# Mutating a minibinder against dihydroanticapsin 7-dehydrogenase

The binder covers a surface of bacterial dihydroanticapsin 7-dehydrogenase built mostly from loops and helices, where greasy patches lie beside polar and charged side chains. Every structure and outcome here is computed, and none rests on a binding measurement.

Target sequence: MTNRPVVLITGASQGLGAATALEFSRSGYDCFLVARNRPNLEAVASLITTDGGNAAVCAGDLGDLSFAQASVQQCLYKFGRIDVLVNNAAWRRIGTMRQMELDEWETTLRICLTAPAFLAKWCGEAMQAAQSGVILNVSSIQANLAPGICPAYVAAKGGLDALTYELAALYGPYGIRVLGLNLGAIDTEMSADYVAENGDNLSQDLRRFAEDMIPLRRFAEPQEMARSIVMLADNRASYMTGTCLEIDGGWSHQATPYSLKHRQFPQEFSK

Starting binder: SWLDLLDDDDDDDDDGEITMNELRALSLIALVVFDPHGGGDDDDDEASEAESEEFKELMKVAEKLLKKYFKMV

A model of the two together, with the target as the first chain:
């Protein structure tokens, strides 16, 4: 066992989850990494150990609560503590409520809401015994800006935001902080790869539009977002609990794109 | 497509400037497409989101609206 703090991260095999794991390791955490893809998890763990950190992996399906419970038990067996839980694993299907099938609805809720809730329960037991901990629930600005074509995902993320408040009220007396993170766009290879039927790269055009909608005029880098997540786990954020933070470059609160404002007010919006 | 309710103004708007309803629809398409959890967990054996009929239909609407937007600006 080590004296280092321990983070359990779900969805840790790629993207934001992998970037978050690396950033926690650089900040002095031992990392317990949970996802379905064992080879990808082991690659992330190898990057951590090559950099001088400690990591362990647990590969399986968080839709199976027996696996979710076992992952917490294995983290405690390996490292003896859990100081931070990052609920990052997610699942989403595009479609309308008219098209929704029950099994897709239930899968989405299990991965995006039920598993985070029960991981918080089991990690919270360890944190309560230690009188210290942080639970970070990765959500989405879609929870507040419903598109009408992701019903189970929007419901799950809205529920996760509400659960964040409920868990903070329960765990606050025990020195446990609970925060939601309503994320916007992150610059990943996946965000660059959508190609139209005629071969045009619509992802690049749509990204240019999205950057007009974002006050910071860009997507977040994965490492940049990961640093924000680690900052919220730090004791310097000790009075932050029971809230959901929009980390979206300002997207949620800008109604009109920059280029349209430039057209109307060219000297005021000249960048 | 869900955009049919926003786009069933069948006058000659298709070749004109983007409307406020169309701009709102395009913004919501972008929110869906660039959600950090879009495409699901890549560890899943199921077909990728980009291959779904629903995603392809969404991107067809996006293409039409993007042409109108960039023509205007």
């Amino acid at each position: 066992m080590t004296n280092r703090p321990v983070v359990l991260i779900t969805g840790a095999s790629q993207g934001l989850g992998a970037a978050t794991a690396l950033e926690f390791s650089r900040s002095g955490y031992d990392c317990f990494l949970v996802a379905r893809n064992r080879p990808n998890l082991e690659a992330v763990a190898s990057l951590i150990t090559t950099d001088g950190g400690n990591a362990a992996v647990c590969a399986g399906d968080l839709g199976d609560l027996s696996f979710a419970q076992a992952s917490v038990q294995q983290c405690l067996y390996k490292f003896g503590r859990i100081d931070v839980l990052v609920n990052n694993a997610a699942w989403r299907r595009i479609g309308t409520m008219r098209q929704m099938e029950l099994d897709e609805w239930e899968t989405t809720l299990r991965i995006c809401l039920t598993a985070p809730a029960f991981l918080a329960k089991w990690c919270g037991e360890a944190m309560q015994a230690a009188q210290s901990g942080v639970i970070l629930n990765v959500s989405s600005i879609q929870a507040n800006l419903a598109p009408g074509i992701c019903p189970a995902y929007v419901a799950a993320k809205g529920g996760l935001d509400a659960l964040t408040y409920e868990l903070a009220a329960l765990y606050g007396p025990y020195g446990i902080r609970v925060l939601g993170l309503n994320l916007g766009a992150i610059d990943t290879e996946m965000s660059a790869d959508y190609v139209a039927e005629n071969g045009d790269n619509l992802s690049q055009d749509l990204r240019r539009f999205a950057e007009d909608m974002i006050p910071l005029r860009r997507f977040a880098e994965p490492q940049e977002m990961a640093r924000s997540i680690v900052m919220l786990a730090d004791n310097r954020a000790s009075y932050m609990t029971g809230t959901c933070l929009e980390i979206d470059g300002g997207w949620s609160h800008q109604a009109t794109p920059y280029s349209l404002k430039h057209r109307q007010f060219p000297q005021e919006f000249s960048k | 497509s869900w955009l049919d309710l926003l786009d069933d103004d069948d006058d000659d708007d298709d070749d004109g400037e983007i409307t406020m309803n169309e701009l709102r629809a395009l913004s919501l398409i972008a929110l869906v497409v660039f959600d950090p959890h879009g495409g699901g967990d890549d560890d899943d054996d199921e077909a990728s989101e980009a291959e779904s009929e629903e995603f392809k239909e969404l991107m067809k609407v996006a293409e039409k609206l993007l042409k109108k937007y960039f023509k205007m600006v």

Mutations are always in the 73-residue binder. Each design is compared with the parent, the best design so far, which carries forward unless replaced.

## L to I at position 31, F to V at 34, P to Y at 36, L to W at 58

How does reshaping these nonpolar side chains affect binding?

Prediction: Affinity is far lower, and no reliable complex emerges. In the parent, binder L31 and F34 in helix 3 lie against target W251 and F219 respectively, P36 meets target I186, and L58 meets target I149. Their fit may be disrupted, but no single mutation can be blamed.

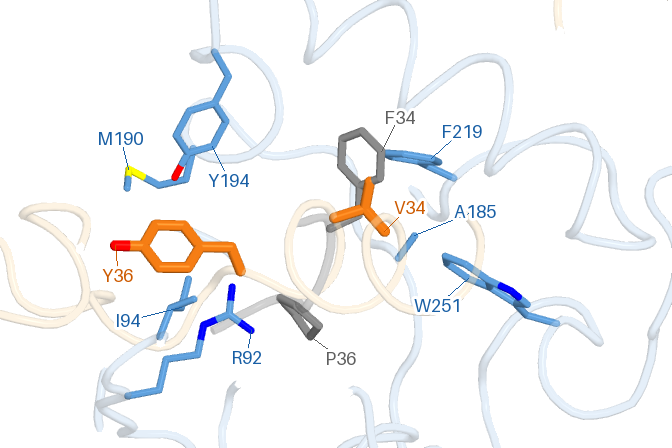
F to V at 34 and P to Y at 36 near target Y194, F219 and W251, with old side chains gray, new ones orange and target residues blue. Only one of the repeated predictions is pictured each time, with dashes for its possible hydrogen bonds; the description keeps to bonds found in a majority of the models.

## H to R at position 37, D to G at 43, F to H at 70, V to N at 73

What follows from changing loop and helix positions together?

Prediction: The set is harmless. Binder R37 gives up histidine's hydrogen bonds to target N88 and Y153 and approaches the like-charged target R92. Position 43 stays marginal and 73 loses its contacts. New hydrogen bonds, from binder H70 to target D205 and binder S27 to target W251, may compensate.

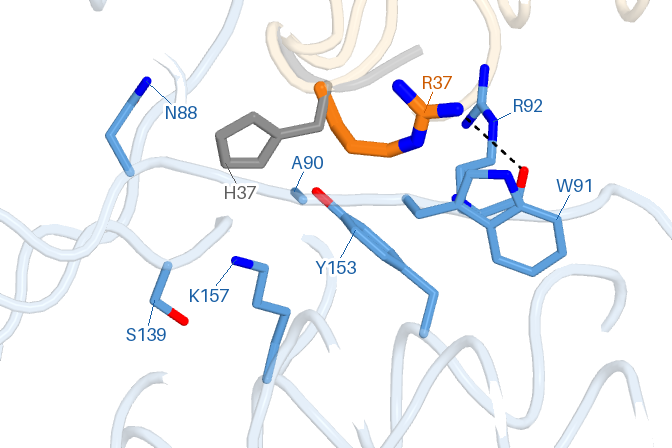
H to R at 37, with target N88, R92 and Y153.

## F to W at position 34, L to Y at 66

What do larger aromatics do in helices 3 and 5?

Prediction: Affinity falls. Binder W34 keeps target R207 and F219 but trades L206 and A210 for S191 and S203. Binder Y66 also leaves target L206, so poorer coverage of that leucine is a plausible cause.

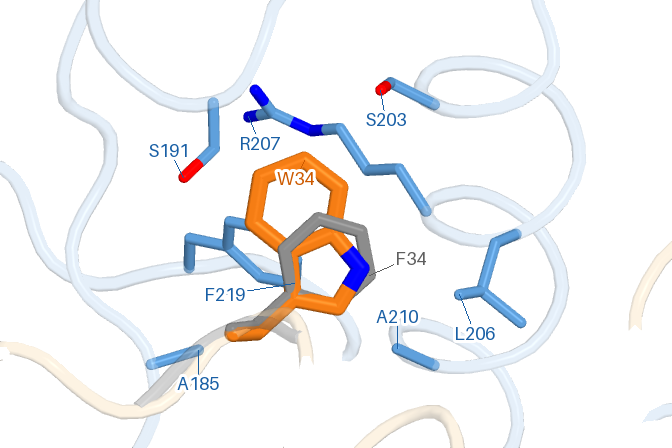
F to W at 34, with target L206, R207 and F219.

## L to S at position 26, L to I at 28, D to E at 43, Y to N at 69

How does this mix of helix mutations fare?

Prediction: It is very harmful, leaving the binder's placement uncertain. The parent's L26 and Y69 both cover target F209, which small polar replacements would probably do poorly. Binder L28 normally meets target P147, while D43 is peripheral.

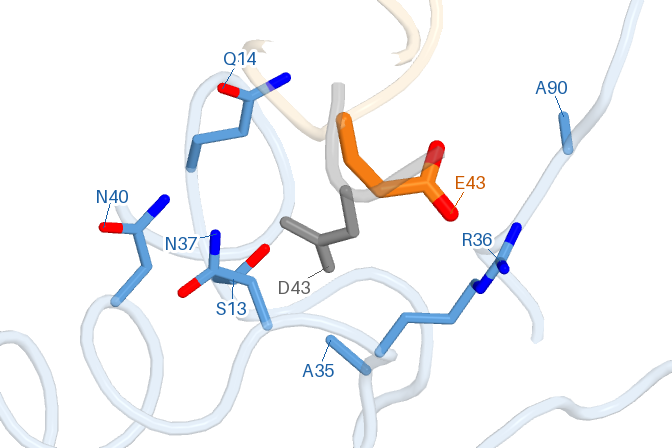
D to E at 43, overlaid on the parent's pose near target R36, N37 and N40.

## L to F at position 23, F to R at 34, L to Q at 66, F to R at 70

What happens when most of these positions turn polar?

Prediction: Affinity drops sharply, with no dependable pose. In the parent, these residues cover the target helix bearing L206, R208 and F209. Charged and polar groups are costly to bury, which may explain the result.

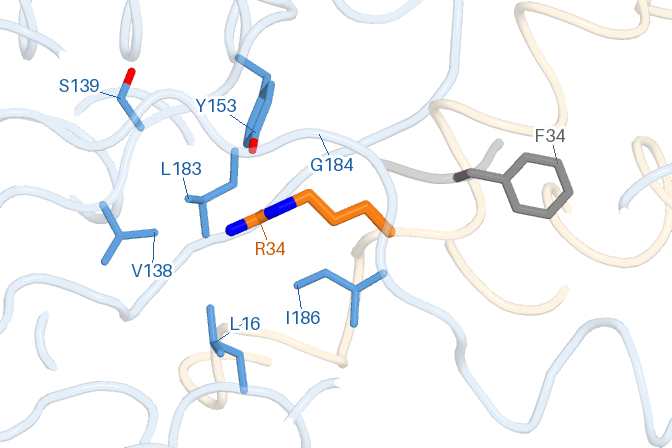
F to R at 34, with target V138, Y153 and I186.

## G to S at position 16, E to Q at 54

Do these modest mutations matter?

Prediction: Affinity is essentially unchanged. Binder loop position 16 makes no lasting contact either way. In helix 5, Q54 rests on target I94 as glutamate did, suggesting that the charge is dispensable.

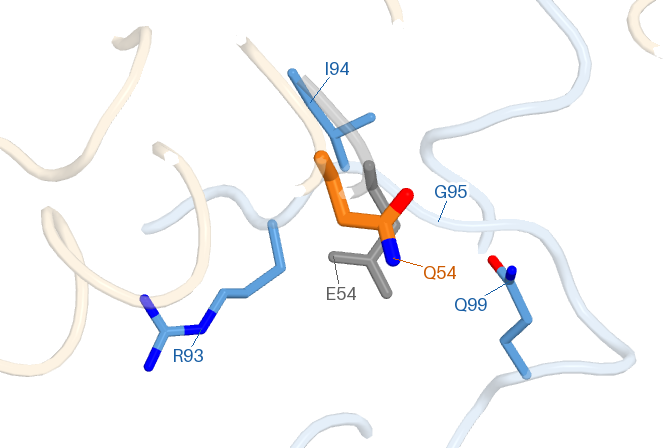
E to Q at 54, with target I94, G95 and Q99.

## V to T at position 32, M to Q at 72

What comes of these polar substitutions in helices 3 and 5?

Prediction: The pair is helpful and becomes the parent. Binder T32 keeps valine's backbone hydrogen bond to target R92 and its contacts with I94 and I149. It loses target P147 and C150, but its hydroxyl can bond to Q142. Binder Q72 only grazes target L260 and R263, which methionine contacted more fully. Threonine's new bond is a plausible source of the gain, though neither mutation is tested alone.

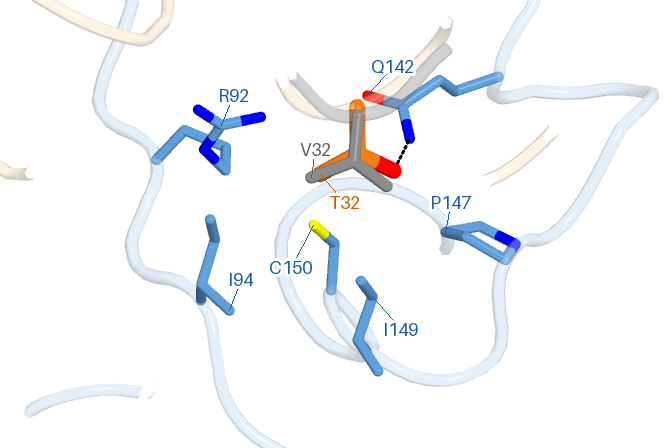
V to T at 32, with target R92, I94, Q142 and I149.

## E to Y at position 49, Y to H at 69

What is the effect of adding one tyrosine and replacing another?

Prediction: The combination is harmful. In helix 4, binder Y49 replaces a salt bridge to target R92 with a hydrogen bond. Binder H69 stays on target F209 and bonds to S259, but loses L260 and the bond to D212. Either exchange could be costly.

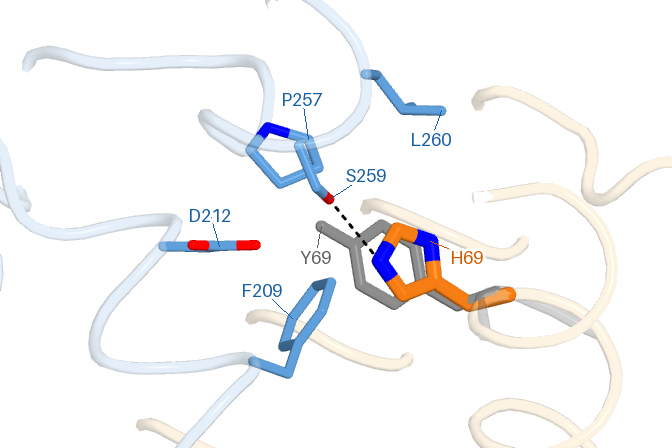
Y to H at 69, with target F209, D212 and S259.

## E to N at position 49, L to H at 66

Where do an amide and an imidazole leave the design?

Prediction: Affinity is much lower. Binder N49 bonds to the target backbone at R92 and I94 but forfeits the salt bridge. Binder H66 bonds to target D205 while leaving L206. The added hydrogen bonds apparently cannot replace charge pairing and nonpolar contact.

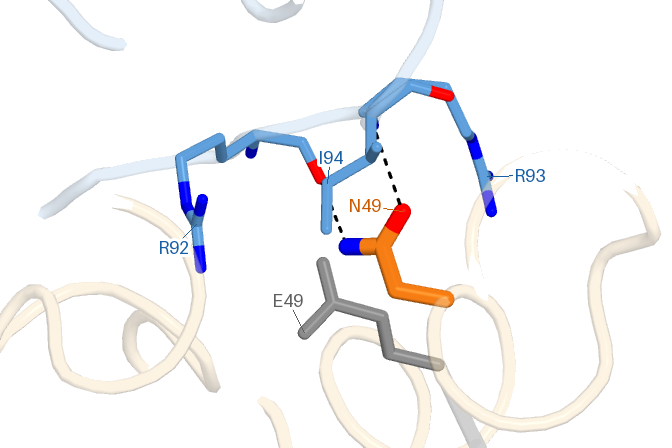
E to N at 49, with target R92, R93 and I94.

## S to N at position 27, H to Q at 37, A to R at 50, E to Q at 54

How does this set of polar side chains perform?

Prediction: Affinity rises, and this design becomes the parent. Binder Q37 keeps hydrogen bonds to target Y153 and the N88 backbone, and adds one to K157. Binder R50 reaches the target A192 backbone, where alanine had no stable contact. Binder N27 preserves serine's contacts, including the bond to target W251, and Q54 adds target G95. The new bonds may help, but the credit belongs to the set.

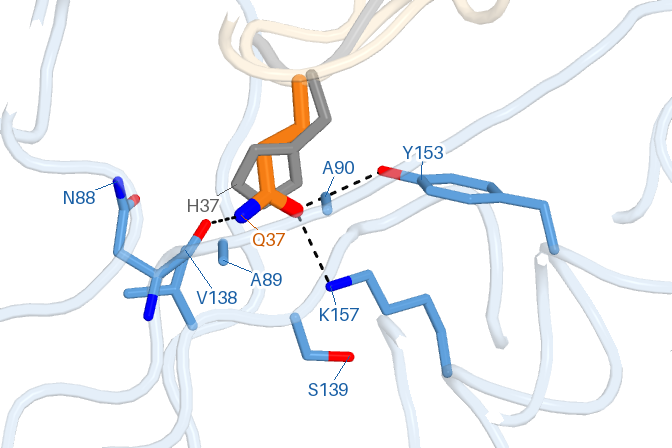
H to Q at 37, with target N88, Y153 and K157.

## A to W at position 30, G to D at 39, D to H at 41, Q to I at 72

What does extra bulk do at these sites?

Prediction: It is very harmful, and no trustworthy pose results. The parent's A30 sits against target L206 and W251, where tryptophan may not fit. Binder loop residues G39 and D41 bond through their backbones to target R92 and A90, an arrangement that could depend on glycine's flexibility. Binder Q72 normally meets target L260 and R263.

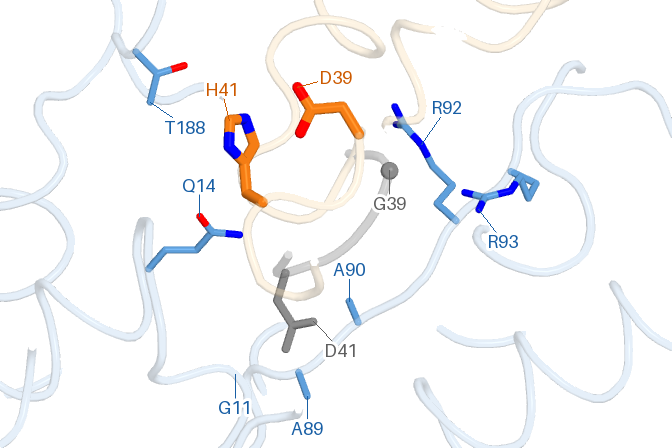
D to H at 41 and G to D at 39, with target A90, R92 and R93.

## M to A at position 20, E to R at 46, R to F at 50, L to M at 58

How does the parent respond to these helix mutations?

Prediction: They are harmless overall. Binder A20 loses target T256, F50 loses the bond to target A192, and R46 only brushes target Q14. Binder M58 keeps leucine's contact with target I149. The lost contacts seem dispensable in this combination.

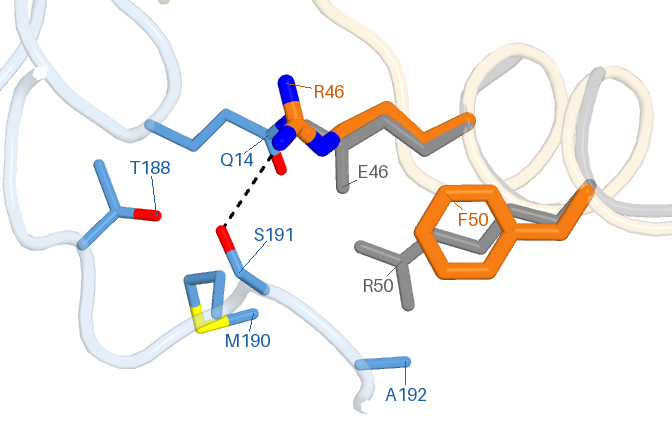
R to F at 50 and E to R at 46, with target Q14 and A192.

## I to F at position 18, F to A at 34

What happens when one position gains a ring and another loses one?

Prediction: Affinity is lower. Binder loop position 18 has little target contact either way. Binder A34 touches target F219 and W251 but no longer reaches L206, R207 or A210, making the vacated space the likelier cause.

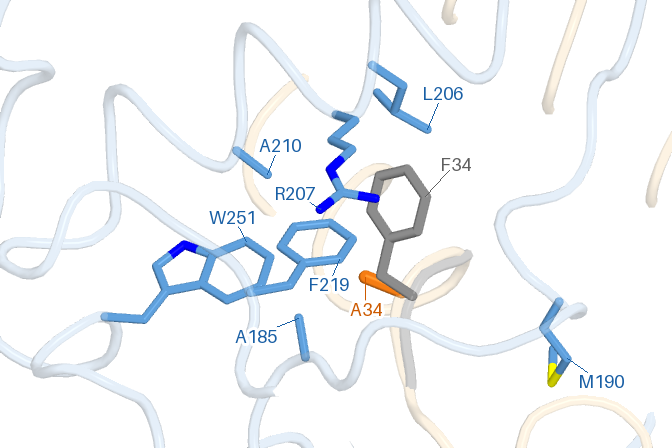
F to A at 34, with target L206, A210, F219 and W251.

## D to N at position 42, L to K at 58

How does a more positive binder fare?

Prediction: This pair is harmful. Binder loop residue N42 loses aspartate's salt bridge to target R36. Binder K58 still meets target I149, but brings a charge to a greasy contact. Both could contribute.

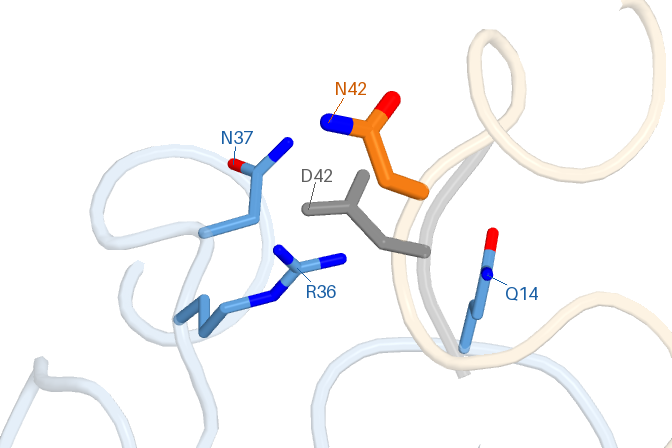
D to N at 42, with target Q14, R36 and N37.

## L to R at position 31, P to S at 36, Q to E at 37, S to L at 48

What results from these changes in and around the central loop?

Prediction: Affinity declines. Binder E37 loses glutamine's hydrogen bonds, and S36 gives up most of proline's contact with target L183, G184 and I186. Binder R31 keeps leucine's partners and bonds to the target I141 backbone, but places a charge among nonpolar residues. Binder L48 makes no lasting contact. The loosened loop is one possible cause.

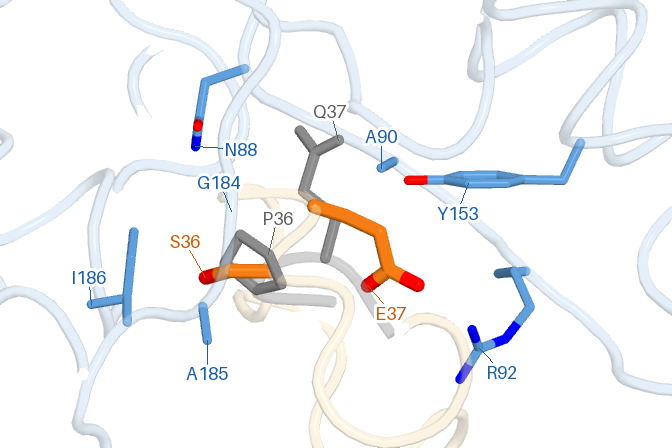
Q to E at 37 and P to S at 36, with target N88, Y153 and I186.

## L to S at position 26, T to D at 32

What do a hydroxyl and an acid do in helix 3?

Prediction: They are very harmful, and the complex is no longer reliably modelled. Serine probably covers target F209 less well than leucine. Aspartate would put a charge where binder T32 meets target I94 and I149.

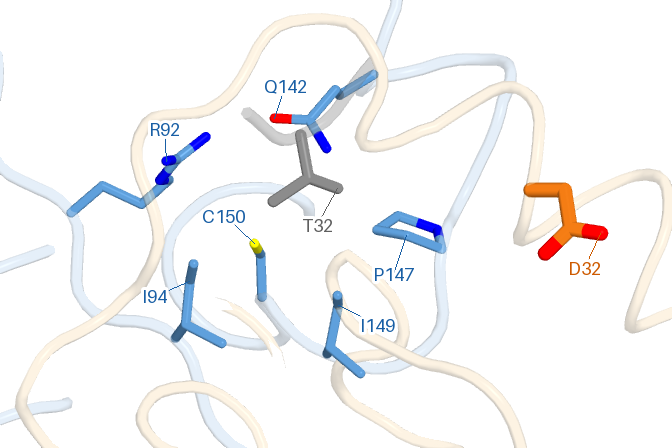
T to D at 32, overlaid on the parent's pose near target I94, Q142 and I149.

## V to W at position 33, Q to D at 37

How do a larger ring and a shorter acid work together?

Prediction: Affinity is lower despite new contacts. Binder W33 keeps target L206 and adds Y194 and S203. Binder D37 keeps the bond to target Y153 and forms a salt bridge with K157, but loses the N88 backbone bond. Neighboring loop contacts with target R93 and G11 also disappear, perhaps outweighing the gains.

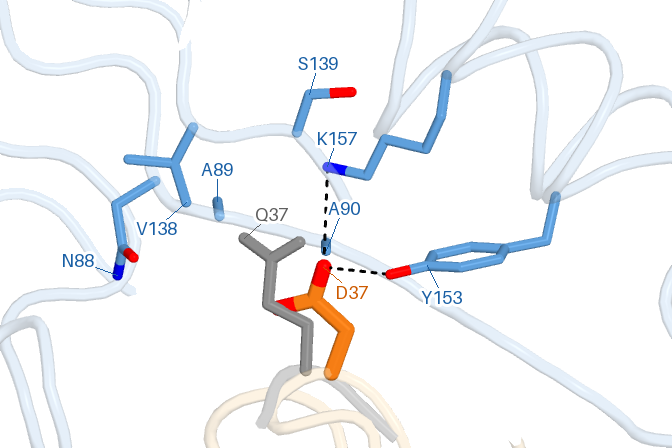
Q to D at 37, with target N88, Y153 and K157.

## What this target wants from a binder

The best design carries binder N27, T32, Q37, R50, Q54 and Q72. Its interface is modelled with confidence, and its predicted affinity is far higher than the starting binder's.

Final binder: SWLDLLDDDDDDDDDGEITMNELRALNLIALTVFDPQGGGDDDDDEASERESEQFKELMKVAEKLLKKYFKQV

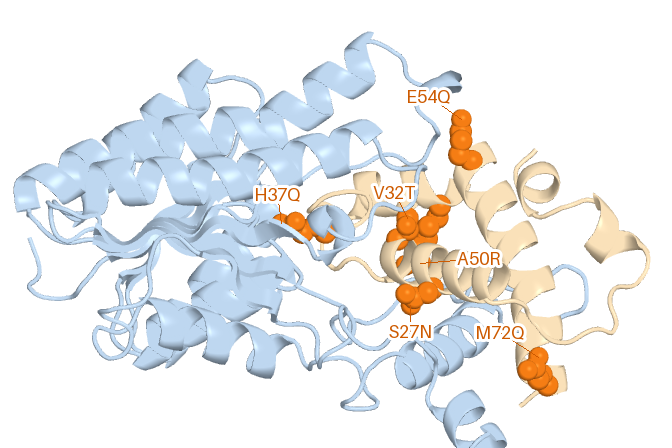
The final complex, with the target pale blue, the binder pale orange and mutated side chains as orange spheres.

Because mutations come in groups, preferences at individual positions are inferences. The predictions favor a nonpolar core, with binder L26, A30, L31, F34, L66 and Y69 covering the target surface around L206, F209 and W251. Every design that replaces F34 or L66 fares worse. Binder position 58 accepts leucine or methionine against target I149.

The polar sites appear to suit neutral hydrogen-bonding side chains: threonine at binder position 32 for target Q142, and glutamine at 37 for target Y153 and K157. The predictions also favor keeping binder P36 and G39 in the loop, and acids at 42 and 49 opposite target R36 and R92. Binder positions 16, 20, 46, 50 and 54 look more tolerant.

They disfavor serine at binder position 26, acids at 32 or 37, extra bulk in helix 3, and hydrogen bonds gained at the expense of a salt bridge.